User: The target is a glyoxalase/bleomycin resistance/dioxygenase family protein from Actinomycetes.

Target sequence: MHRSRLHVVLIDSPPDVADAGVAFWGAVIGREPQPEPGTPFTVLAPLGAGQVLAHQRLQDGPPRIHLDVETDDTAAEVARVERLGATKLSEQEDGCVQLRDPTGLVFCVVPVQSPDFDEYANTWP

Starting minibinder: SNERDERDYDRLVFIFFLWLRYYRNQGYSFEEAKEKFARFLQNKLDKGRISQEVFDRIMEKVEEQRQ

Co-folded model of the target and the binder:
Amino acid sequence: MHRSRLHVVLIDSPPDVADAGVAFWGAVIGREPQPEPGTPFTVLAPLGAGQVLAHQRLQDGPPRIHLDVETDDTAAEVARVERLGATKLSEQEDGCVQLRDPTGLVFCVVPVQSPDFDEYANTWP
Amino acid sequence: SNERDERDYDRLVFIFFLWLRYYRNQGYSFEEAKEKFARFLQNKLDKGRISQEVFDRIMEKVEEQRQ
């Protein structure tokens, strides 16, 4: 038995257009972007169920969406998503595991990071 | 106020987890990523953007992630 939930949705932009991406999505959403000066991160909006939409300036690579699944048992959640068709790509010593879904979309399984995990997490057998 | 301190804490802990992944993806160790984050936080403290209490709480939370 363990718990997990979708927590973070990242809009990733190449470095040369990242400022334009932040401004665009702030305008589409109708909320003032909340950059964190000195970091590549900008918070764009809360989403339902305690989820956070944020923007990340990439070092390189094409525009993409990145998803984080938050869990209280990384090994159990990785096993669960592998049974669903995910493929593990890498593990970090800090507990973050990068995977690919059955269609090739990369996502992460991460340890509990939020104060509201208990409120929103699904419980799995 | 306690409300502002709680918002600062929640926001910066969220930023720390993104920071950690960002630097790990570049090959930095946990300790190296933590040291960079501590300097970032110290700058905010020096500029009056966060309280000493919030700084201390965040660094305590950061140390809990060393596992």

Reply: All structures and binding outcomes here are computed predictions, not experimental measurements.

User: The first trial is p.Phe14Trp. In binder helix 1, Phe14 rests against the target's strand residues His7, Val8, Val43 and Val52. What happens?

Reply: The modelled interaction gets stronger, so this becomes the template, the design that later substitutions build on and are compared with. Trp14 keeps those contacts and adds target Ala54, probably filling this largely nonpolar patch more completely.

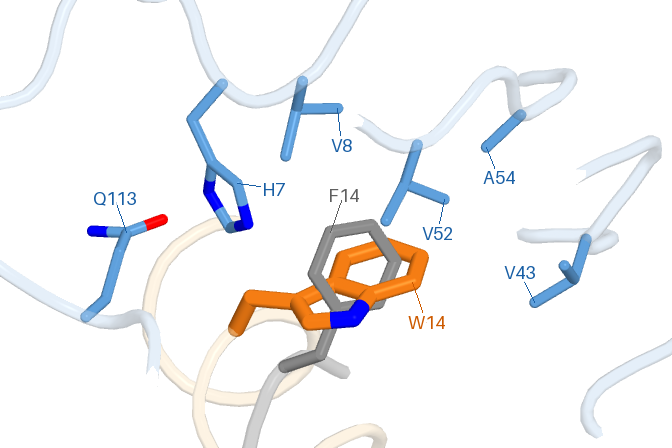
p.Phe14Trp, with the old side chain gray, the new one orange and target residues, including Val8 and Ala54, blue. Here and below, any dashes link polar atoms that lie close in one sampled model; a bond that most other predictions lack is treated as absent in the text.

User: What about p.Trp14Val, on that same patch?

Reply: The modelled interaction becomes far weaker. The binder has no reliable placement, suggesting that valine, though hydrophobic, is too small here.

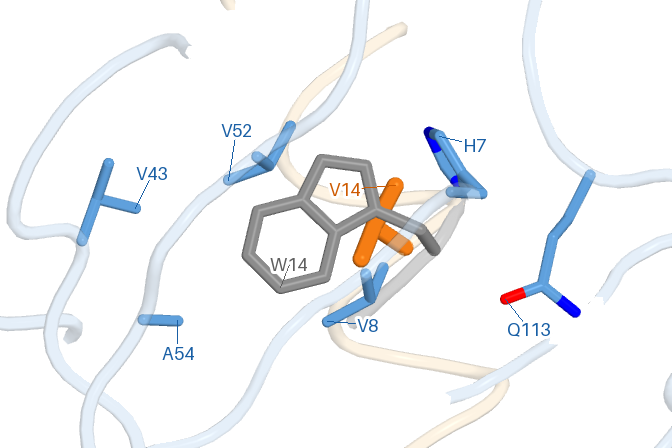
p.Trp14Val overlaid on the template's pose, with target Val8, Val43 and Val52.

User: Next is p.Leu12Lys + p.Phe17Asn + p.Leu20Arg + p.Arg24Lys, in helix 1. Leu12 grazes target Glu36, Phe17 meets Gln113, Leu20 meets Asp94, and Arg24 bonds with Gln92 and Asp94.

Reply: Together they greatly weaken the modelled interaction. The binder sits differently: Asn17 hydrogen-bonds to target Glu36, Lys12 brushes Asp94, and binder positions 20 and 24 lose steady contact. Replacing hydrophobic side chains may be responsible, but no substitution is isolated.

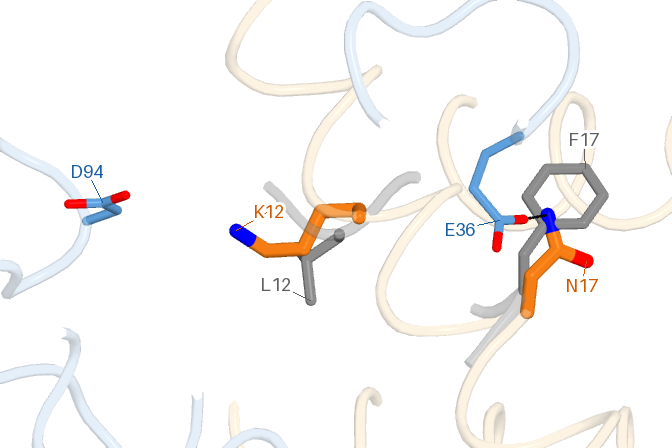
p.Phe17Asn + p.Leu12Lys with target Glu36 and Asp94, the template overlaid on the new pose.

User: And p.Phe17Gly alone, at the contact with target Gln113?

Reply: The modelled interaction is much weaker. The binder shifts, Gly17 only grazes target Glu36, and binder Leu18 leaves target Leu10. Glycine probably costs both packing and helix stability.

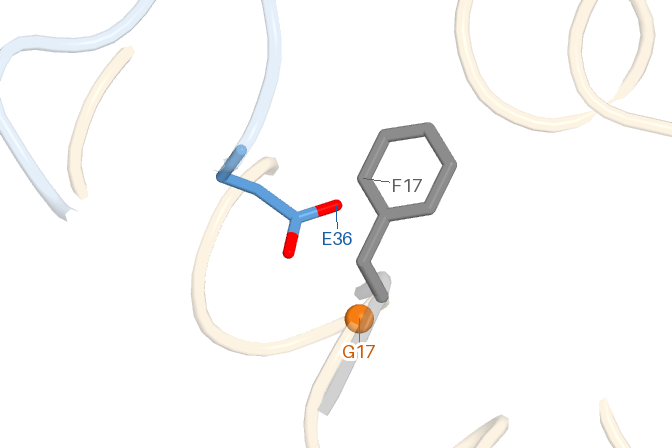
p.Phe17Gly with target Glu36, the template overlaid on the new pose.

User: Leu18, in helix 1, lies against target Leu10 and Phe41. How does p.Leu18Gln fare?

Reply: It sharply weakens the modelled interaction. In a shifted pose, Gln18 retains Phe41 but loses Leu10. A polar amide likely suits these oily strand residues poorly.

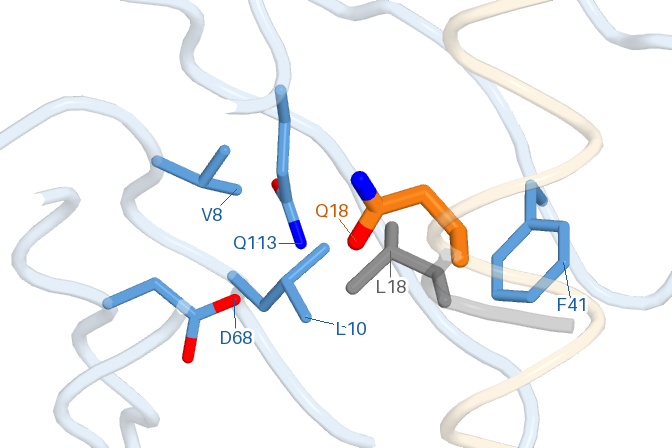
p.Leu18Gln with target Leu10 and Phe41.

User: What of p.Val13Ile + p.Trp14Phe + p.Ile15Leu + p.Lys47Asn? Val13 touches target Gln113, Trp14 the nonpolar patch and Ile15 Glu36; Lys47, in helix 2, has no steady partner.

Reply: The modelled interaction gets far weaker, with no dependable pose. Undoing the tryptophan probably contributes, but the starting design docks with Phe14, so the other substitutions likely matter too.

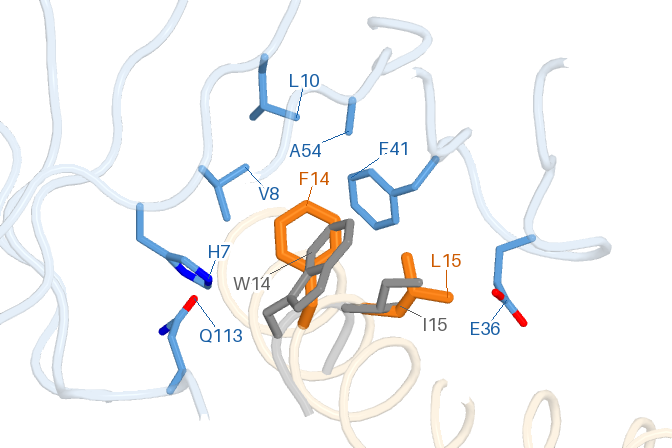
p.Trp14Phe + p.Ile15Leu overlaid on the template's pose, with target Val8, Glu36 and Phe41.

User: Asp10, in helix 1, touches target Pro115. What does p.Asp10Glu do?

Reply: It makes the modelled interaction much weaker. Glu10 keeps the charge and the Pro115 contact, and binder Gln67 gains target Glu93, so the contacts don't explain this result.

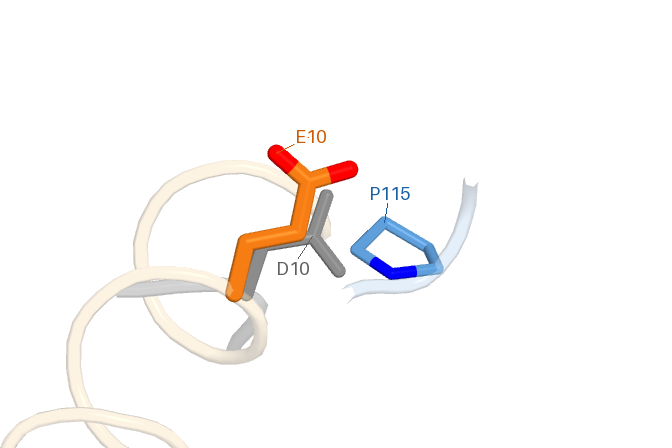
p.Asp10Glu with target Pro115.

User: And p.Trp19Phe, where helix 1 meets the target's loop residue Thr39?

Reply: The modelled interaction strengthens, and Phe19 joins the template. It still touches Thr39, while binder Asn25 gains a hydrogen bond to target Gln92. The smaller ring may let the helix settle more comfortably.

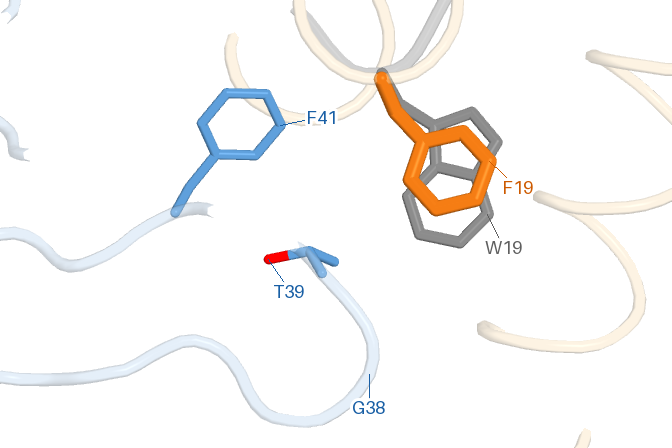
p.Trp19Phe with target Gly38, Thr39 and Phe41.

User: Binder Phe40, in helix 2, covers Glu36, Gly38 and Thr39 of that target loop. What about p.Phe40Lys?

Reply: A far weaker modelled interaction results, and the binder's placement is uncertain. A flexible, charged chain probably cannot replace a flat ring against this loop.

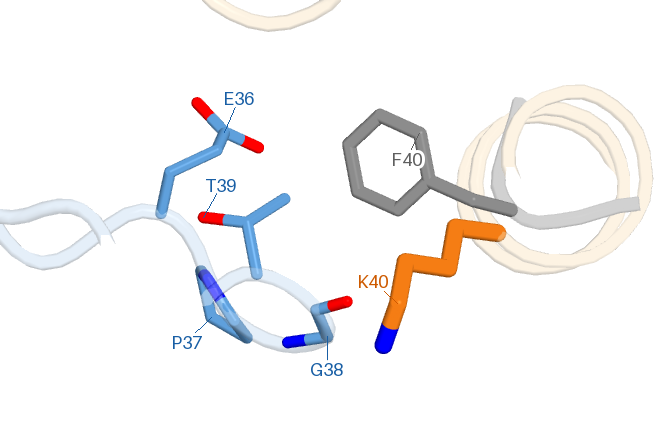
p.Phe40Lys overlaid on the template's pose, with target Glu36, Gly38 and Thr39.

User: How about p.Gln26Arg, where helix 1 touches target Gln59?

Reply: The modelled interaction weakens greatly. Arg26 still reaches Gln59, but binder Phe30 loses target Glu93 and Asp94. Other contacts come and go, leaving the cause unclear.

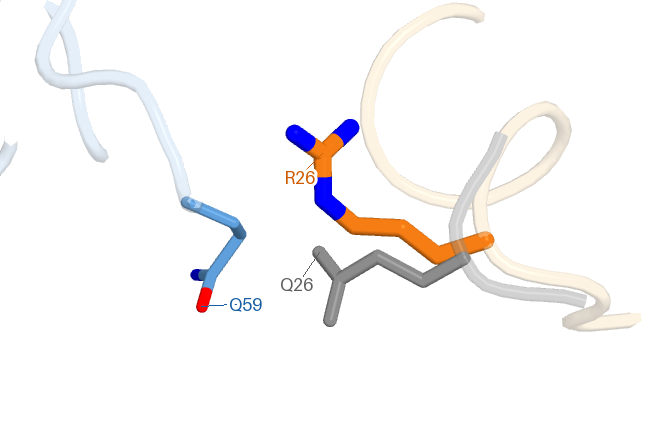
p.Gln26Arg with target Gln59.

User: One helical turn back, Tyr22 touches target Pro40 and hydrogen-bonds to Gln59. What follows from p.Tyr22Asn?

Reply: A much weaker modelled interaction. Asn22 hydrogen-bonds to target Gln56 instead, which apparently cannot make up for losing an aromatic ring against proline.

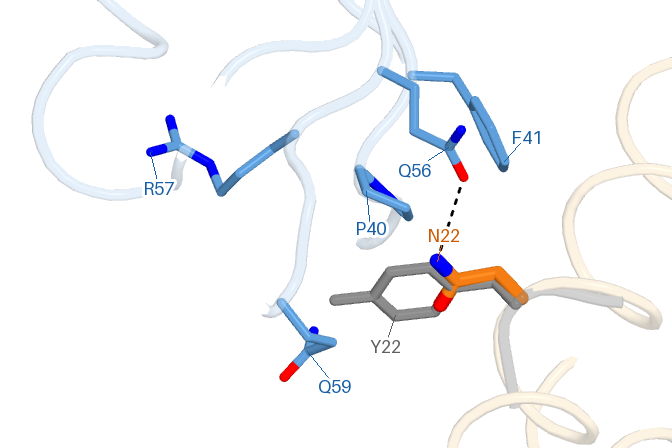
p.Tyr22Asn with target Pro40, Gln56 and Gln59.

User: And p.Phe19Glu, at the contact with target Thr39?

Reply: The modelled interaction is far weaker, and no trustworthy pose emerges. Tryptophan and phenylalanine both dock, so this position seems to favor a nonpolar ring over a carboxylate.

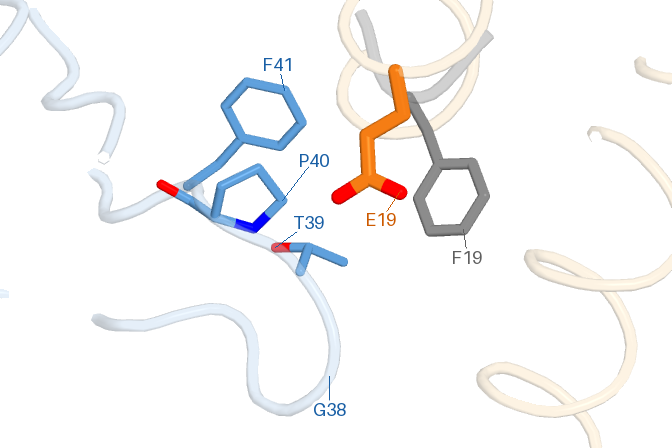
p.Phe19Glu overlaid on the template's pose, with target Thr39 and Phe41.

User: Next is p.Arg11Phe + p.Trp14Phe + p.Phe17Tyr + p.Gln26Asn. Arg11 forms a salt bridge with target Glu36; the others meet the target's nonpolar patch, Gln113 and Gln59, respectively.

Reply: These weaken the modelled interaction greatly, leaving the pose unresolved. Removing the charge at 11 and shrinking the ring at 14 are plausible causes, though the effects cannot be separated.

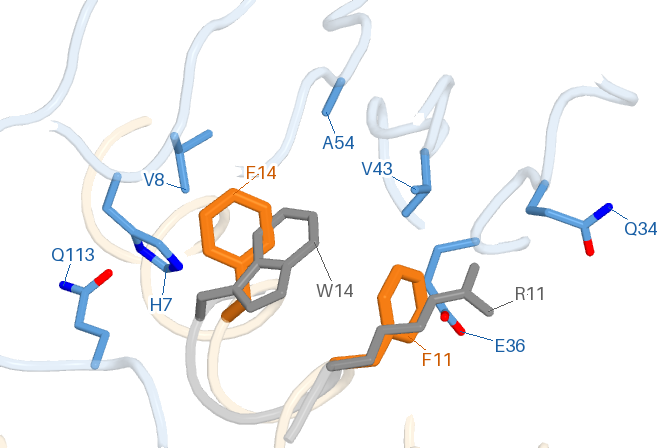
p.Trp14Phe + p.Arg11Phe overlaid on the template's pose, with target Val8, Glu36 and Val43.

User: What about p.Trp14Gly + p.Ile15Asn + p.Leu18Ile + p.Gln67Arg? Trp14 and Leu18 cover the target's strands, Ile15 touches its Glu36, and the binder's terminal Gln67 grazes its Glu93.

Reply: The modelled interaction becomes much weaker, without a reliable placement. Since valine at 14 already fares badly, glycine there could suffice, but the others may contribute.

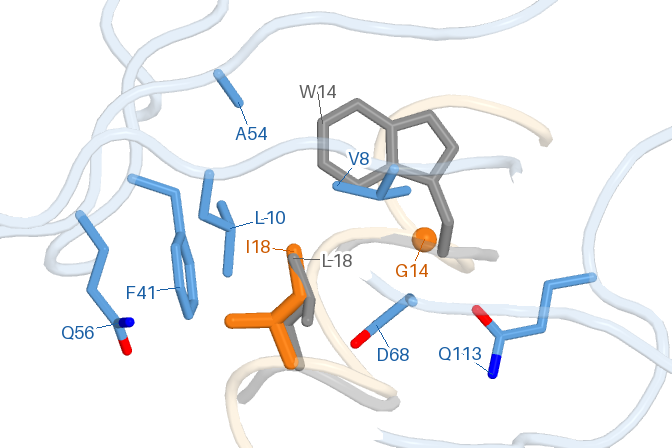
p.Trp14Gly + p.Leu18Ile overlaid on the template's pose, with target Val8, Leu10 and Phe41.

User: And p.Phe16Met + p.Phe17Tyr + p.Glu53Ala + p.Arg66Gly? Phe17 touches target Gln113, while Phe16 in helix 1, Glu53 in helix 3 and Arg66 in the tail lack steady target contacts.

Reply: The modelled interaction gets stronger, and all four enter the template. Tyr17 keeps Gln113 and adds target Asp94 and Pro111. Gly66 brushes target Glu93 and Asp94, while Met16 and Ala53 have no steady partners. Tyrosine's polar tip may suit this partly polar surface, but it cannot take sole credit, and it also appears in an earlier losing combination.

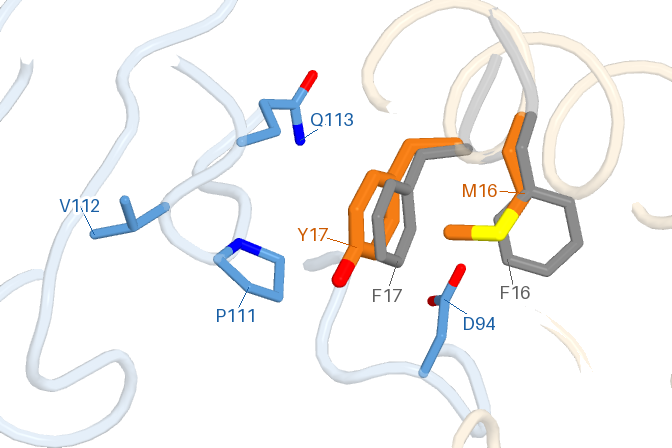
p.Phe17Tyr + p.Phe16Met with target Asp94, Pro111 and Gln113.

User: How does p.Trp14Leu + p.Ile15Tyr + p.Tyr17Trp + p.Leu18Asn fare? Tyr17 has those contacts, Trp14 and Leu18 cover the target's strands, and Ile15 meets its Glu36.

Reply: The modelled interaction weakens sharply, and the binder cannot be placed with confidence. A smaller residue at 14 and a polar one at 18 echo earlier losses, suggesting disrupted hydrophobic packing.

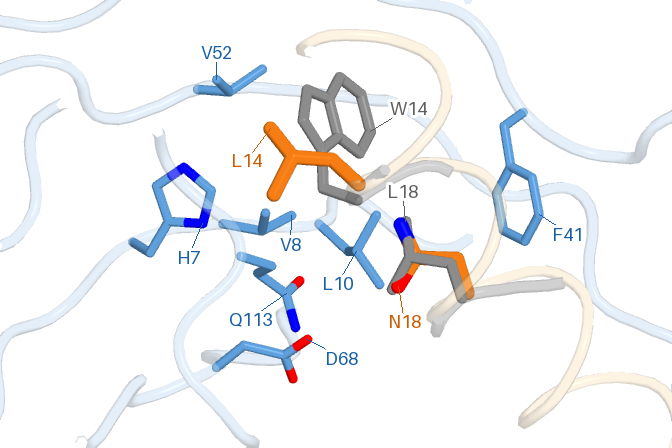
p.Trp14Leu + p.Leu18Asn overlaid on the template's pose, with target Val8, Leu10 and Phe41.

User: What of p.Val13Thr + p.Leu20Gln + p.Arg24Tyr + p.Gln26Ser? Val13 touches target Gln113, Leu20 grazes Gln92 and Asp94, Arg24 meets Gln92 and pairs with Glu93, and Gln26 touches Gln59.

Reply: The result is a far weaker modelled interaction with no settled pose. Losing the positive charge beside the target's acidic loop may matter, though that change is not tested alone.

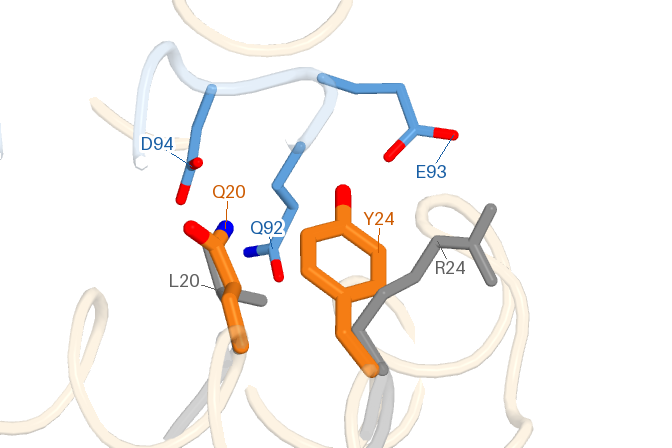
p.Arg24Tyr + p.Leu20Gln overlaid on the template's pose, with target Gln92, Glu93 and Asp94.

User: Arg21, in helix 1, forms a salt bridge with target Asp68 and lies against Cys96 and Cys108. What does p.Arg21Lys do?

Reply: The modelled interaction gets weaker. Lys21 keeps those contacts and adds a hydrogen bond to target His66, so contacts alone don't explain it. Arginine's broad, flat charged group may fit better.

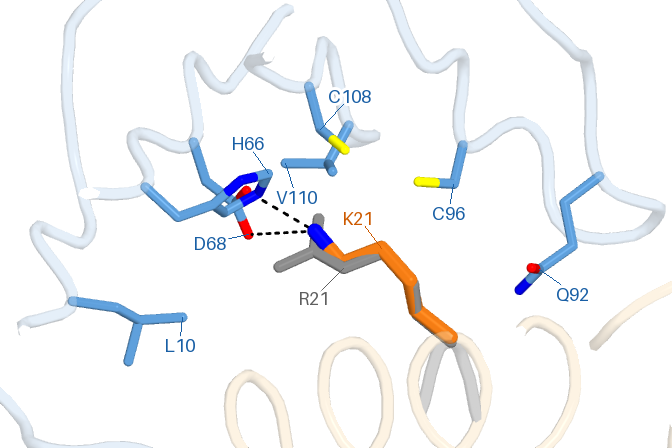
p.Arg21Lys with target His66, Asp68, Cys96 and Cys108.

User: Which design comes out best overall?

Reply: The one carrying p.Phe14Trp + p.Phe16Met + p.Phe17Tyr + p.Trp19Phe + p.Glu53Ala + p.Arg66Gly. Its modelled interaction is far stronger than the starting design's, and its interface is confidently predicted.

Final sequence: SNERDERDYDRLVWIMYLFLRYYRNQGYSFEEAKEKFARFLQNKLDKGRISQAVFDRIMEKVEEQGQ

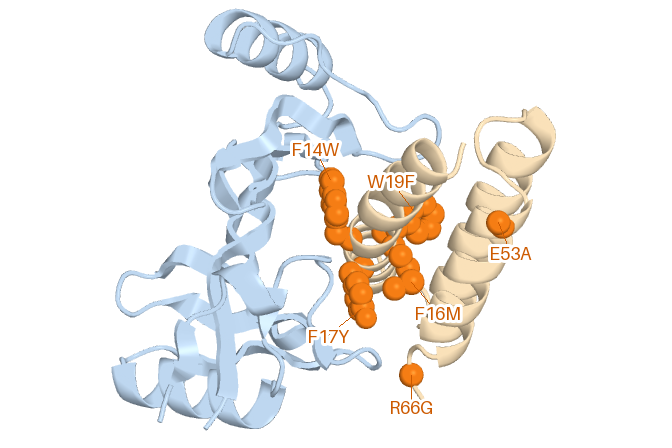
The final complex, with the target pale blue, the binder pale orange and side chains that differ from the start as orange spheres.

User: What does this target want from a binder?

Reply: The predictions favor a helix laying hydrophobic side chains across the target's strands: bulky Trp14 on the patch around Val8, and Leu18 on Leu10 and Phe41. Around these they favor aromatic rings, with binder Phe19 and Phe40 on the target's Thr39 loop, Tyr22 on its Pro40, and Tyr17 beside its Pro111 and Gln113. Binder Arg21 is preferred over lysine at target Asp68. Binder Arg11 and Lys44 also pair with target Glu36, and Arg24 with Glu93, though none is tested alone.

The predictions argue against shrinking binder position 14, making 18 polar, or replacing the rings at 17, 19, 22 and 40 with small or charged residues. They also favor keeping binder Asp10 and Gln26, where the longer replacements tried fare much worse despite preserving the local contact.